Interviewer: The target is the HTH-type transcriptional activator HxlR, from Actinomycetes: MAHQTVRHPGLPDDPRARVTEPAPDCPVEIALAALHGRWTTLVVRELLQGDRSFSELRAALPVLSDKVLTDRLARLAEAGVVARERTPGWPPRVRYSLTPRGRGLGPVLQALWDWGAQAASS

The starting minibinder is: QSIEERVEEFLDDLFEEASLVGSEEGVAETSEEYTSILLEGEEKGYISLEDLIRIVRRAMRRKEGRMDRFAREVFERVLEALEEAQ

Structure prediction before any mutation:
């Protein structure tokens, strides 16, 4: 194939959708930035199973330091993937959950898994 | 689980949250919020102000050397406000 321009953001079949360099507003780049790093996807996978406190996340991912977990949750919140909420009552408890946008990453992670599993079987 | 243990766990959550503060304006706003939440417990009779102050001081000692500058300032202001309320 005479290779042309990169066609990845939005995967259009239109060859005129030319992308010659990464752009931070590209939807694929936005998704990759939100999922950057192996630890990030593991945090999202844990939250796909339900809301969690910080200590519950730490227990599920015991290799991950508190500082790194805090940084990952902050990045996910900034990307609109995670919500941090306080429960009613005193003292309140802090719970982390996926936003509706964040729940949309479930199928994305499944597609990544499926693709990677094909490589293992080859 | 005692009220004191539940407050200590909540303070651990607040320490993690305060580590995300990146400005002096954030410090002032965050410290006022945390103070208001903690004083609500005293106002509702769940815990004394003296016990709150003691627990906050103990939690800060546990975190000494692990807090960034802004998080430490948040909790220094919280302590100051609790002591002023005595």
């Amino acid at each position: 194939m005479a290779h042309q321009t990169v066609r990845h953001p939005g995967l259009p079949d239109d060859p005129r959708a030319r992308v010659t360099e990464p752009a931070p507003d590209c939807p694929v780049e936005i998704a990759l930035a939100a999922l950057h790093g192996r630890w990030t996807t593991l945090v999202v996978r844990e939250l796909l199973q339900g809301d969690r406190s910080f200590s519950e996340l730490r227990a599920a991912l015991p290799v991950l330091s508190d500082k790194v977990l805090t940084d990952r949750l902050a990045r996910l919140a900034e990307a609109g993937v995670v919500a941090r909420e306080r429960t009613p009552g005193w003292p309140p408890r802090v719970r982390y959950s996926l936003t509706p946008r964040g729940r949309g990453l479930g199928p994305v992670l499944q597609a990544l898994w499926d693709w990677g599993a094909q490589a293992a079987s080859s | 689980q005692s009220i004191e243990e539940r407050v200590e766990e909540f303070l651990d959550d607040l320490f993690e949250e305060a580590s995300l503060v990146g400005s002096e304006e954030g410090v002032a706003e965050t410290s006022e919020e945390y103070t208001s939440i903690l004083l609500e417990g005293e106002e509702k009779g769940y815990i004394s102000l003296e016990d709150l102050i003691r627990i906050v001081r103990r939690a800060m000692r546990r975190k000494e050397g692990r807090m960034d500058r802004f998080a430490r300032e948040v909790f220094e202001r919280v302590l100051e406000a609790l002591e002023e309320a005595q």

Designer: All structures and binding outcomes here are computed, not measured.

Interviewer: Any binding benefit from changing the binder's I to M at position 3, G to Y at 41 and I to G at 47? Both isoleucines rest against target W90, which G41 grazes.

Designer: None. It's a large predicted liability. No reliable binding arrangement emerges, perhaps because the fit around W90 is disrupted.

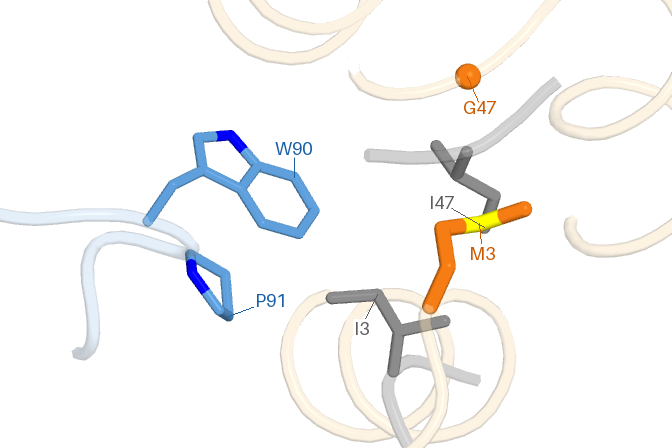
I to M at 3 and I to G at 47 near target W90 and P91, with old side chains gray, new ones orange and target residues blue. Dashes in these pictures mark polar contacts in a single prediction; the text counts only contacts that most of the models share.

Interviewer: What do F to L at position 10, E to D at 17 and E to R at 80 do to affinity? F10 contacts target P91 and P92, E17 meets target R84 and R86, and E80 has no lasting contact.

Designer: They lower predicted affinity. L10 keeps both prolines and D17 forms salt bridges with both arginines, so the contacts don't explain it.

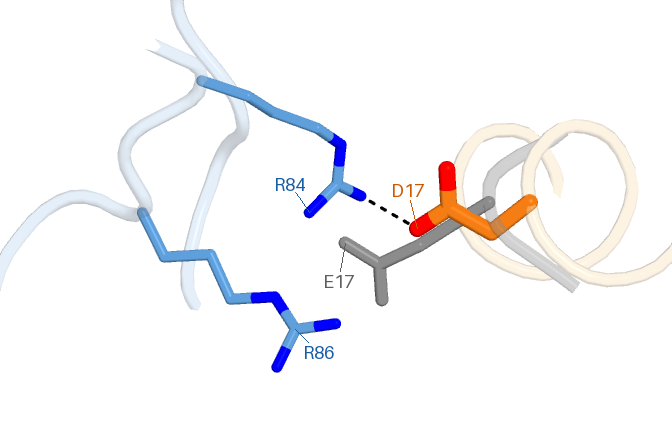
E to D at 17, beside target R84 and R86.

Interviewer: What are D to E at position 13, L to K at 14 and E to R at 33 likely to do? D13 touches target V94, while L14 brushes target R86 and E33 pairs with it.

Designer: Likely diminish binding. E13 reaches target F54, R33 loses contact, and K14 sits near target R84, where like charges may repel.

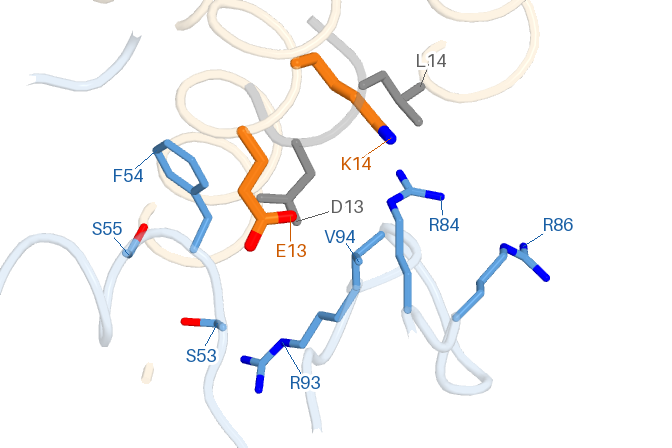
D to E at 13 and L to K at 14, near target F54, R84, R86 and V94.

Interviewer: Any benefit from F to I at position 10, D to E at 13 and I to H at 37? The originals touch the target's prolines, V94, R86 and W90.

Designer: None, the prediction is far worse. Without a credible complex, I can't single out a cause.

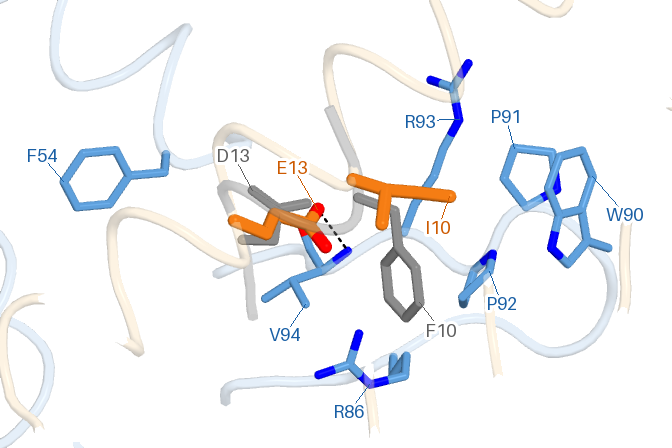
D to E at 13 and F to I at 10, near target P91, P92 and V94.

Interviewer: How does affinity respond to F to Y at position 10, E to Y at 17 and L to M at 52? F10 meets the target's prolines and E17 its arginines, while L52 skims its W90.

Designer: It's predicted to fall. Y10 keeps the prolines, but Y17 hardly reaches R84. Losing that acid may hurt, although binder D13 now bridges both arginines.

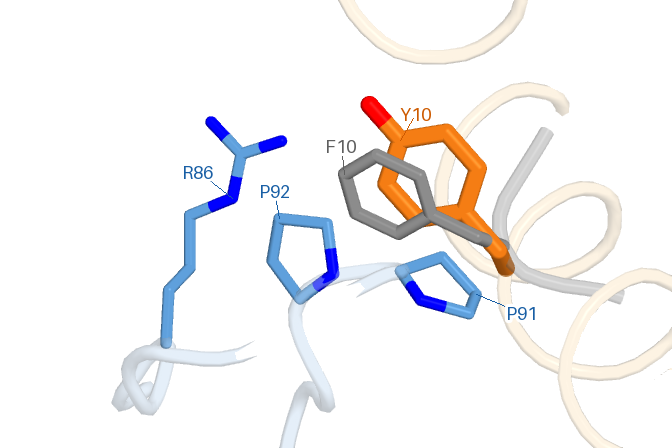
F to Y at 10, near target R86, P91 and P92.

Interviewer: What's likely with L to Q at position 14, L to I at 20 and G to L at 41? L20 lies against target T70 and A74, and the others graze target R86 and W90.

Designer: Much weaker predicted binding, with no dependable placement. Possibly position 41 lacks room for a side chain.

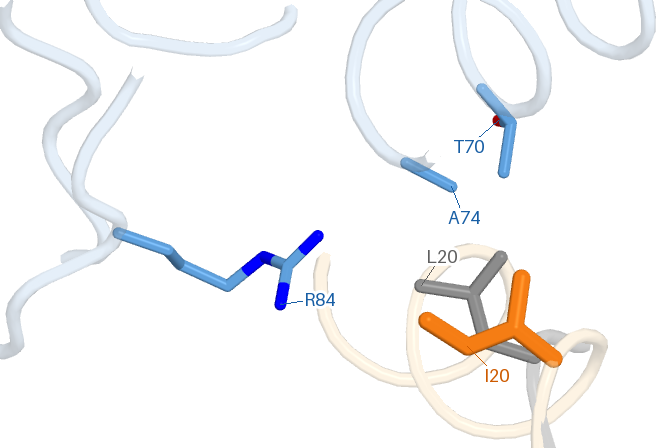
L to I at 20, overlaid on the earlier pose, near target T70, A74 and R84.

Interviewer: Any gain from E to Y at position 17, L to Y at 20 and L to W at 38? E17 engages the target's arginines and L20 its T70 and A74, while L38 brushes its W90.

Designer: None, a large predicted loss. The candidate finds no convincing fit, perhaps because the added rings crowd the interface.

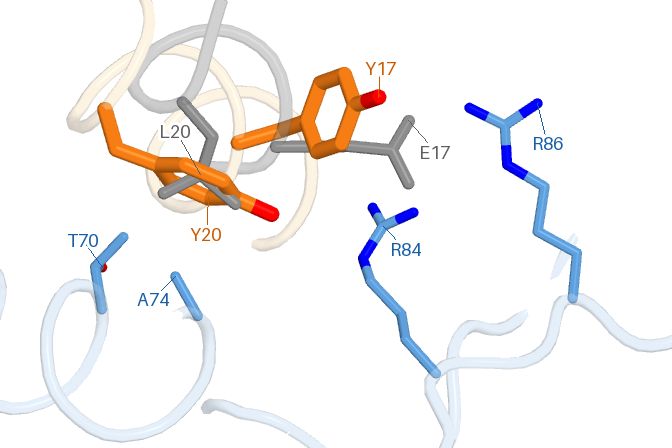
L to Y at 20 and E to Y at 17, near target T70, A74, R84 and R86.

Interviewer: What do E to I at position 16, L to R at 20 and L to V at 38 do to affinity? E16 contacts target F54 and T70, close to acidic D66. L20 meets T70 and A74, and L38 skims W90.

Designer: Nothing meaningful; predicted affinity holds steady. The binder shifts, setting I16 against target L73, A74 and Y96, while R20 makes only glancing contact. Gains and losses may cancel, and the starting design stays.

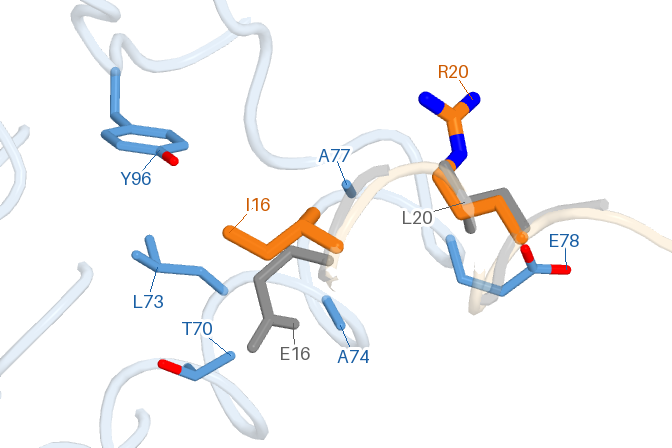
E to I at 16 and L to R at 20, with the old binder overlaid on the new pose, near target L73, A74 and Y96.

Interviewer: What's the likely effect of R to W at position 6, E to W at 33 and Y to W at 46? They contact target P91, R86 and W90, respectively.

Designer: Likely nothing. Despite a shift, the tryptophans keep those partners, which may explain it, and W6 adds target R93. The mutations aren't kept.

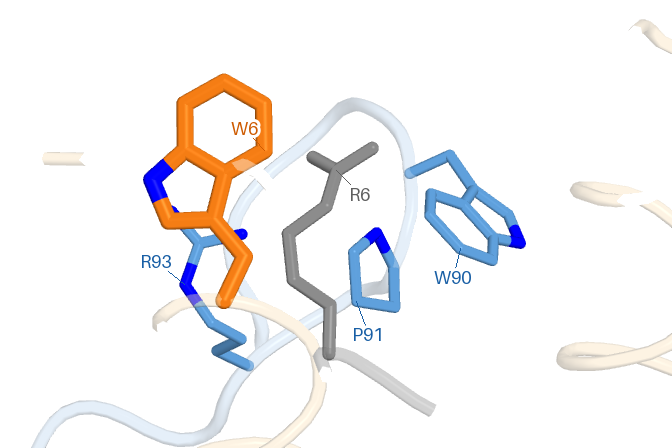
R to W at 6, near target W90, P91 and R93.

Interviewer: Any benefit from V to W at position 7, F to L at 10 and E to L at 16? V7 touches the target's W90, F10 its prolines, and E16 its F54 and T70.

Designer: None, a major predicted liability. No trustworthy complex forms, possibly because packing around the target's W90 loop is upset.

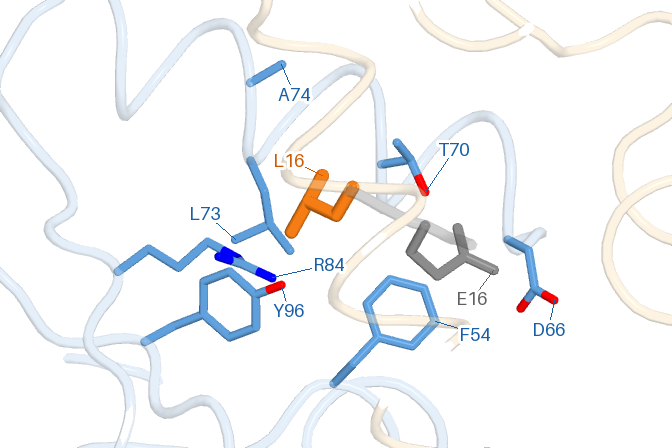
E to L at 16, near target F54, D66 and T70.

Interviewer: What happens to affinity with E to D at position 16, E to M at 40 and G to Q at 41? E16 hydrogen-bonds to target T70, and the others border target W90.

Designer: It drops sharply in the prediction, with no settled arrangement. Crowding at 41 is again a suspect, though not isolated.

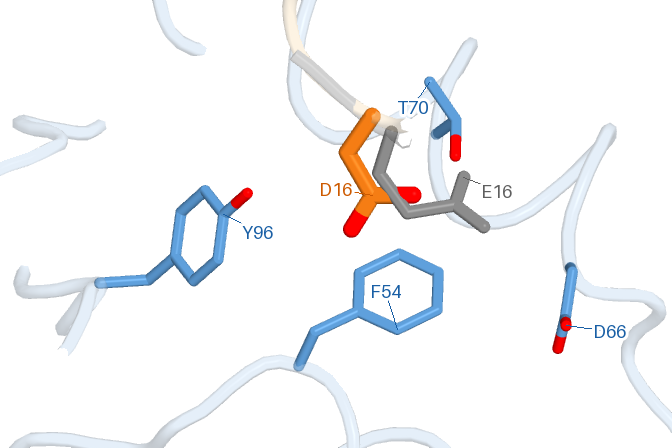
E to D at 16, overlaid on the earlier pose, near target F54, D66 and T70.

Interviewer: What are R to L at position 6, E to Y at 17 and E to K at 33 likely to do? R6 touches target P91, and both glutamates pair with target R86.

Designer: Likely diminish binding. The binder shifts and L6 adds target R93, but Y17 disengages and K33 puts a positive charge beside R86, probably repelling it.

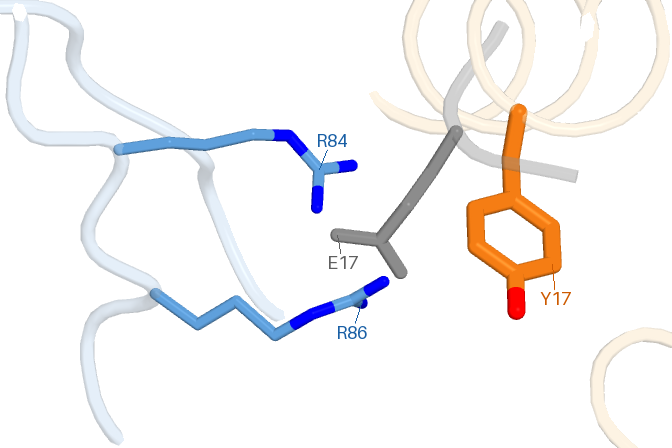
E to Y at 17, near target R84 and R86.

Interviewer: Any benefit from I to A at position 3, I to W at 37 and Y to E at 46? All contact target W90, and I37 also meets target R86 and P92.

Designer: None, it's a predicted liability. A3 loses W90, W37 loses P92, and the salt bridges to R86 disappear. Thinner packing around the loop may contribute.

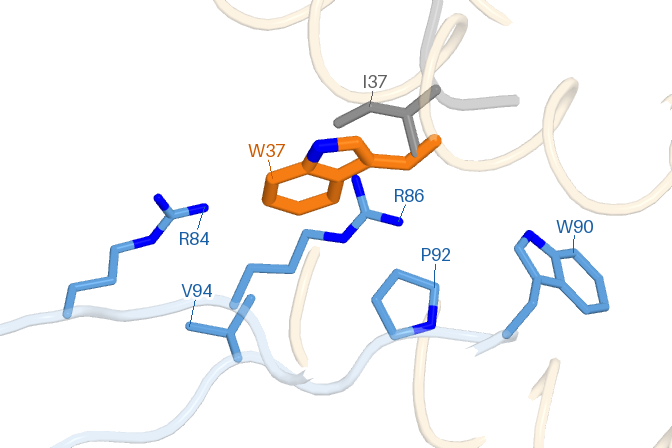
I to W at 37, near target R86, W90 and P92.

Interviewer: What do F to N at position 10, D to I at 13 and E to Y at 33 do to affinity? They contact the target's prolines, V94 and R86, respectively.

Designer: They lower it, as modelled. I13 and Y33 keep their partners, while N10 hydrogen-bonds to P92's backbone, probably a poor substitute for a ring against both prolines.

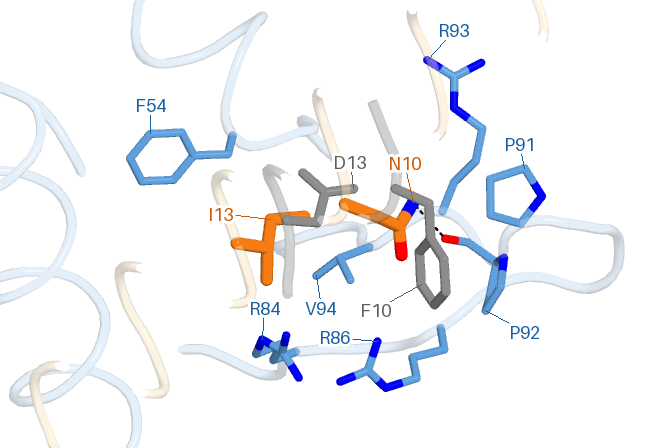
D to I at 13 and F to N at 10, near target P91, P92 and V94.

Interviewer: What's likely from R to E at position 6, E to G at 16 and G to E at 22? R6 touches target P91, E16 meets target F54 and T70 near D66, and G22 has no regular partner.

Designer: Likely enhanced binding, making this the best design so far. E6 forms a salt bridge with target R93, G16 removes an acid near D66, and E22 stays unengaged. Binder D12 gains target R58, and D13 gains target R84 and Y96. Better charge matching plausibly helps.

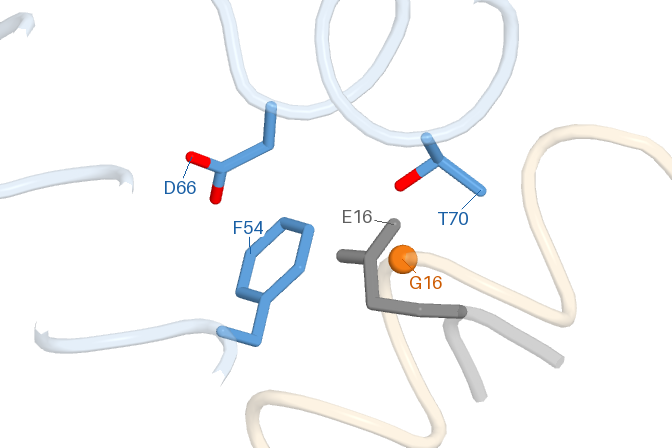
E to G at 16, near target F54, D66 and T70.

Interviewer: On that design, any benefit from D to Q at position 13, F to L at 15 and Y to H at 46? D13 contacts target R84, V94 and Y96, F15 nothing consistently, and Y46 target W90.

Designer: Yes, a predicted benefit, and all three carry forward. Q13 keeps V94 and Y96, and H46 keeps W90. Binder L15 and S19 reach target D66, and D12 hydrogen-bonds to target S55. These additions may outweigh the salt bridges lost, including those to target R58 and R86.

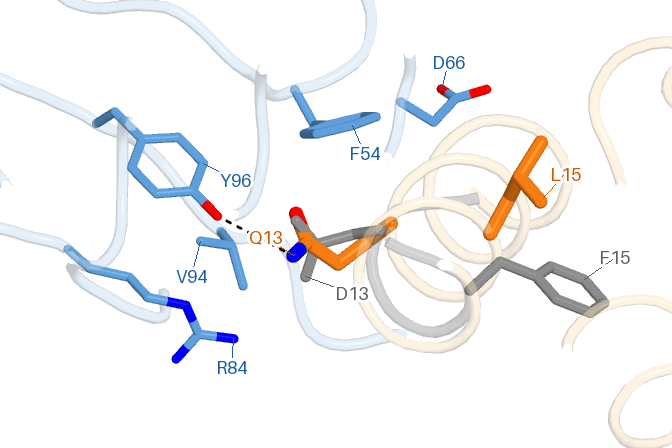
D to Q at 13 and F to L at 15, near target D66, V94 and Y96.

Interviewer: What do E to L at position 6, D to Y at 12 and G to W at 41 do to affinity? E6 touches target P91, D12 bonds to target S55, and G41 grazes target W90.

Designer: They greatly lower predicted affinity. W41 presses against target W90 and P92, the binder shifts, Y12 loses S55 and binder F10 loses P91. The added bulk may pry the binder out of position.

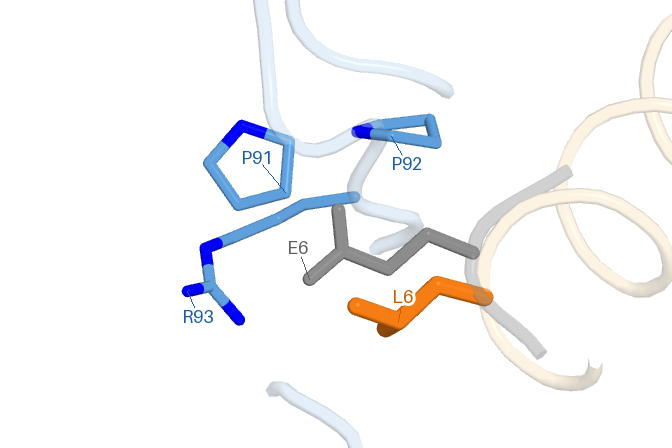
E to L at 6, with the old binder overlaid on the new pose, near target P91, P92 and R93.

Interviewer: What are E to D at position 9, D to E at 12 and E to D at 17 likely to do? E9 brushes target S55, D12 bonds to it, and E17 pairs with target R84.

Designer: Likely enhance binding, so they're kept. D9 now hydrogen-bonds to S55, E12 rests against it despite nearby target D66, and D17 retains R84. The charges are unchanged, suggesting that side-chain reach matters.

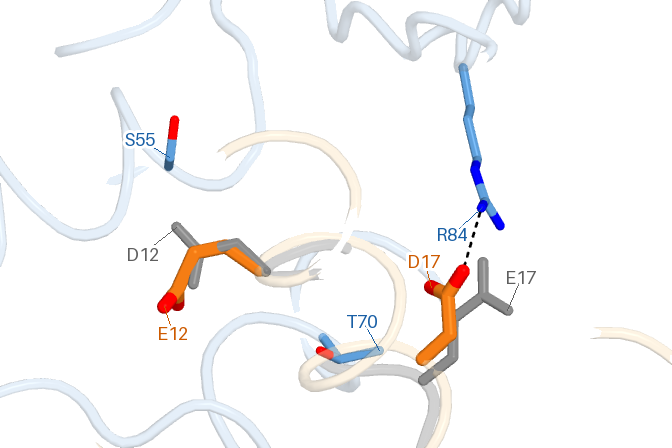
D to E at 12 and E to D at 17, near target S55, T70 and R84.

Interviewer: Which candidate is best overall?

Designer: That one, predicted to bind far better than the start: QSIEEEVEDFLEQLLGDASLVESEEGVAETSEEYTSILLEGEEKGHISLEDLIRIVRRAMRRKEGRMDRFAREVFERVLEALEEAQ

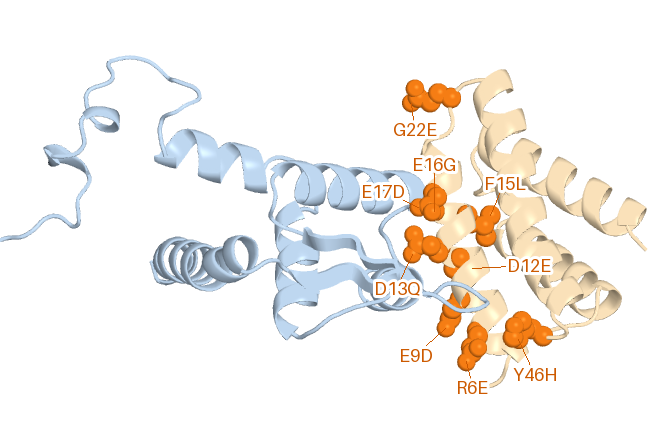
The final complex, with the target pale blue, the binder pale orange and side chains that differ from the start as orange spheres.

Interviewer: What does this target want from a binder?

Designer: The mutations come in groups, so individual roles are inferred. The predictions favor nonpolar or ring side chains around the target's W90, P91 and P92, supplied by binder I3, V7, F10, I37, H46 and I47. They favor acids at binder positions 6 and 17 facing target R93 and R84, and hydrogen-bonding groups at 9 and 13 for target S55 and Y96. Binder G16 offers its backbone to target T70, with binder S19 and L20 packing nearby.

They disfavor positive charges facing the target's arginines, and replacing binder F10 or G41. Every candidate that changes F10 is predicted to bind worse, and every one that enlarges G41, far worse.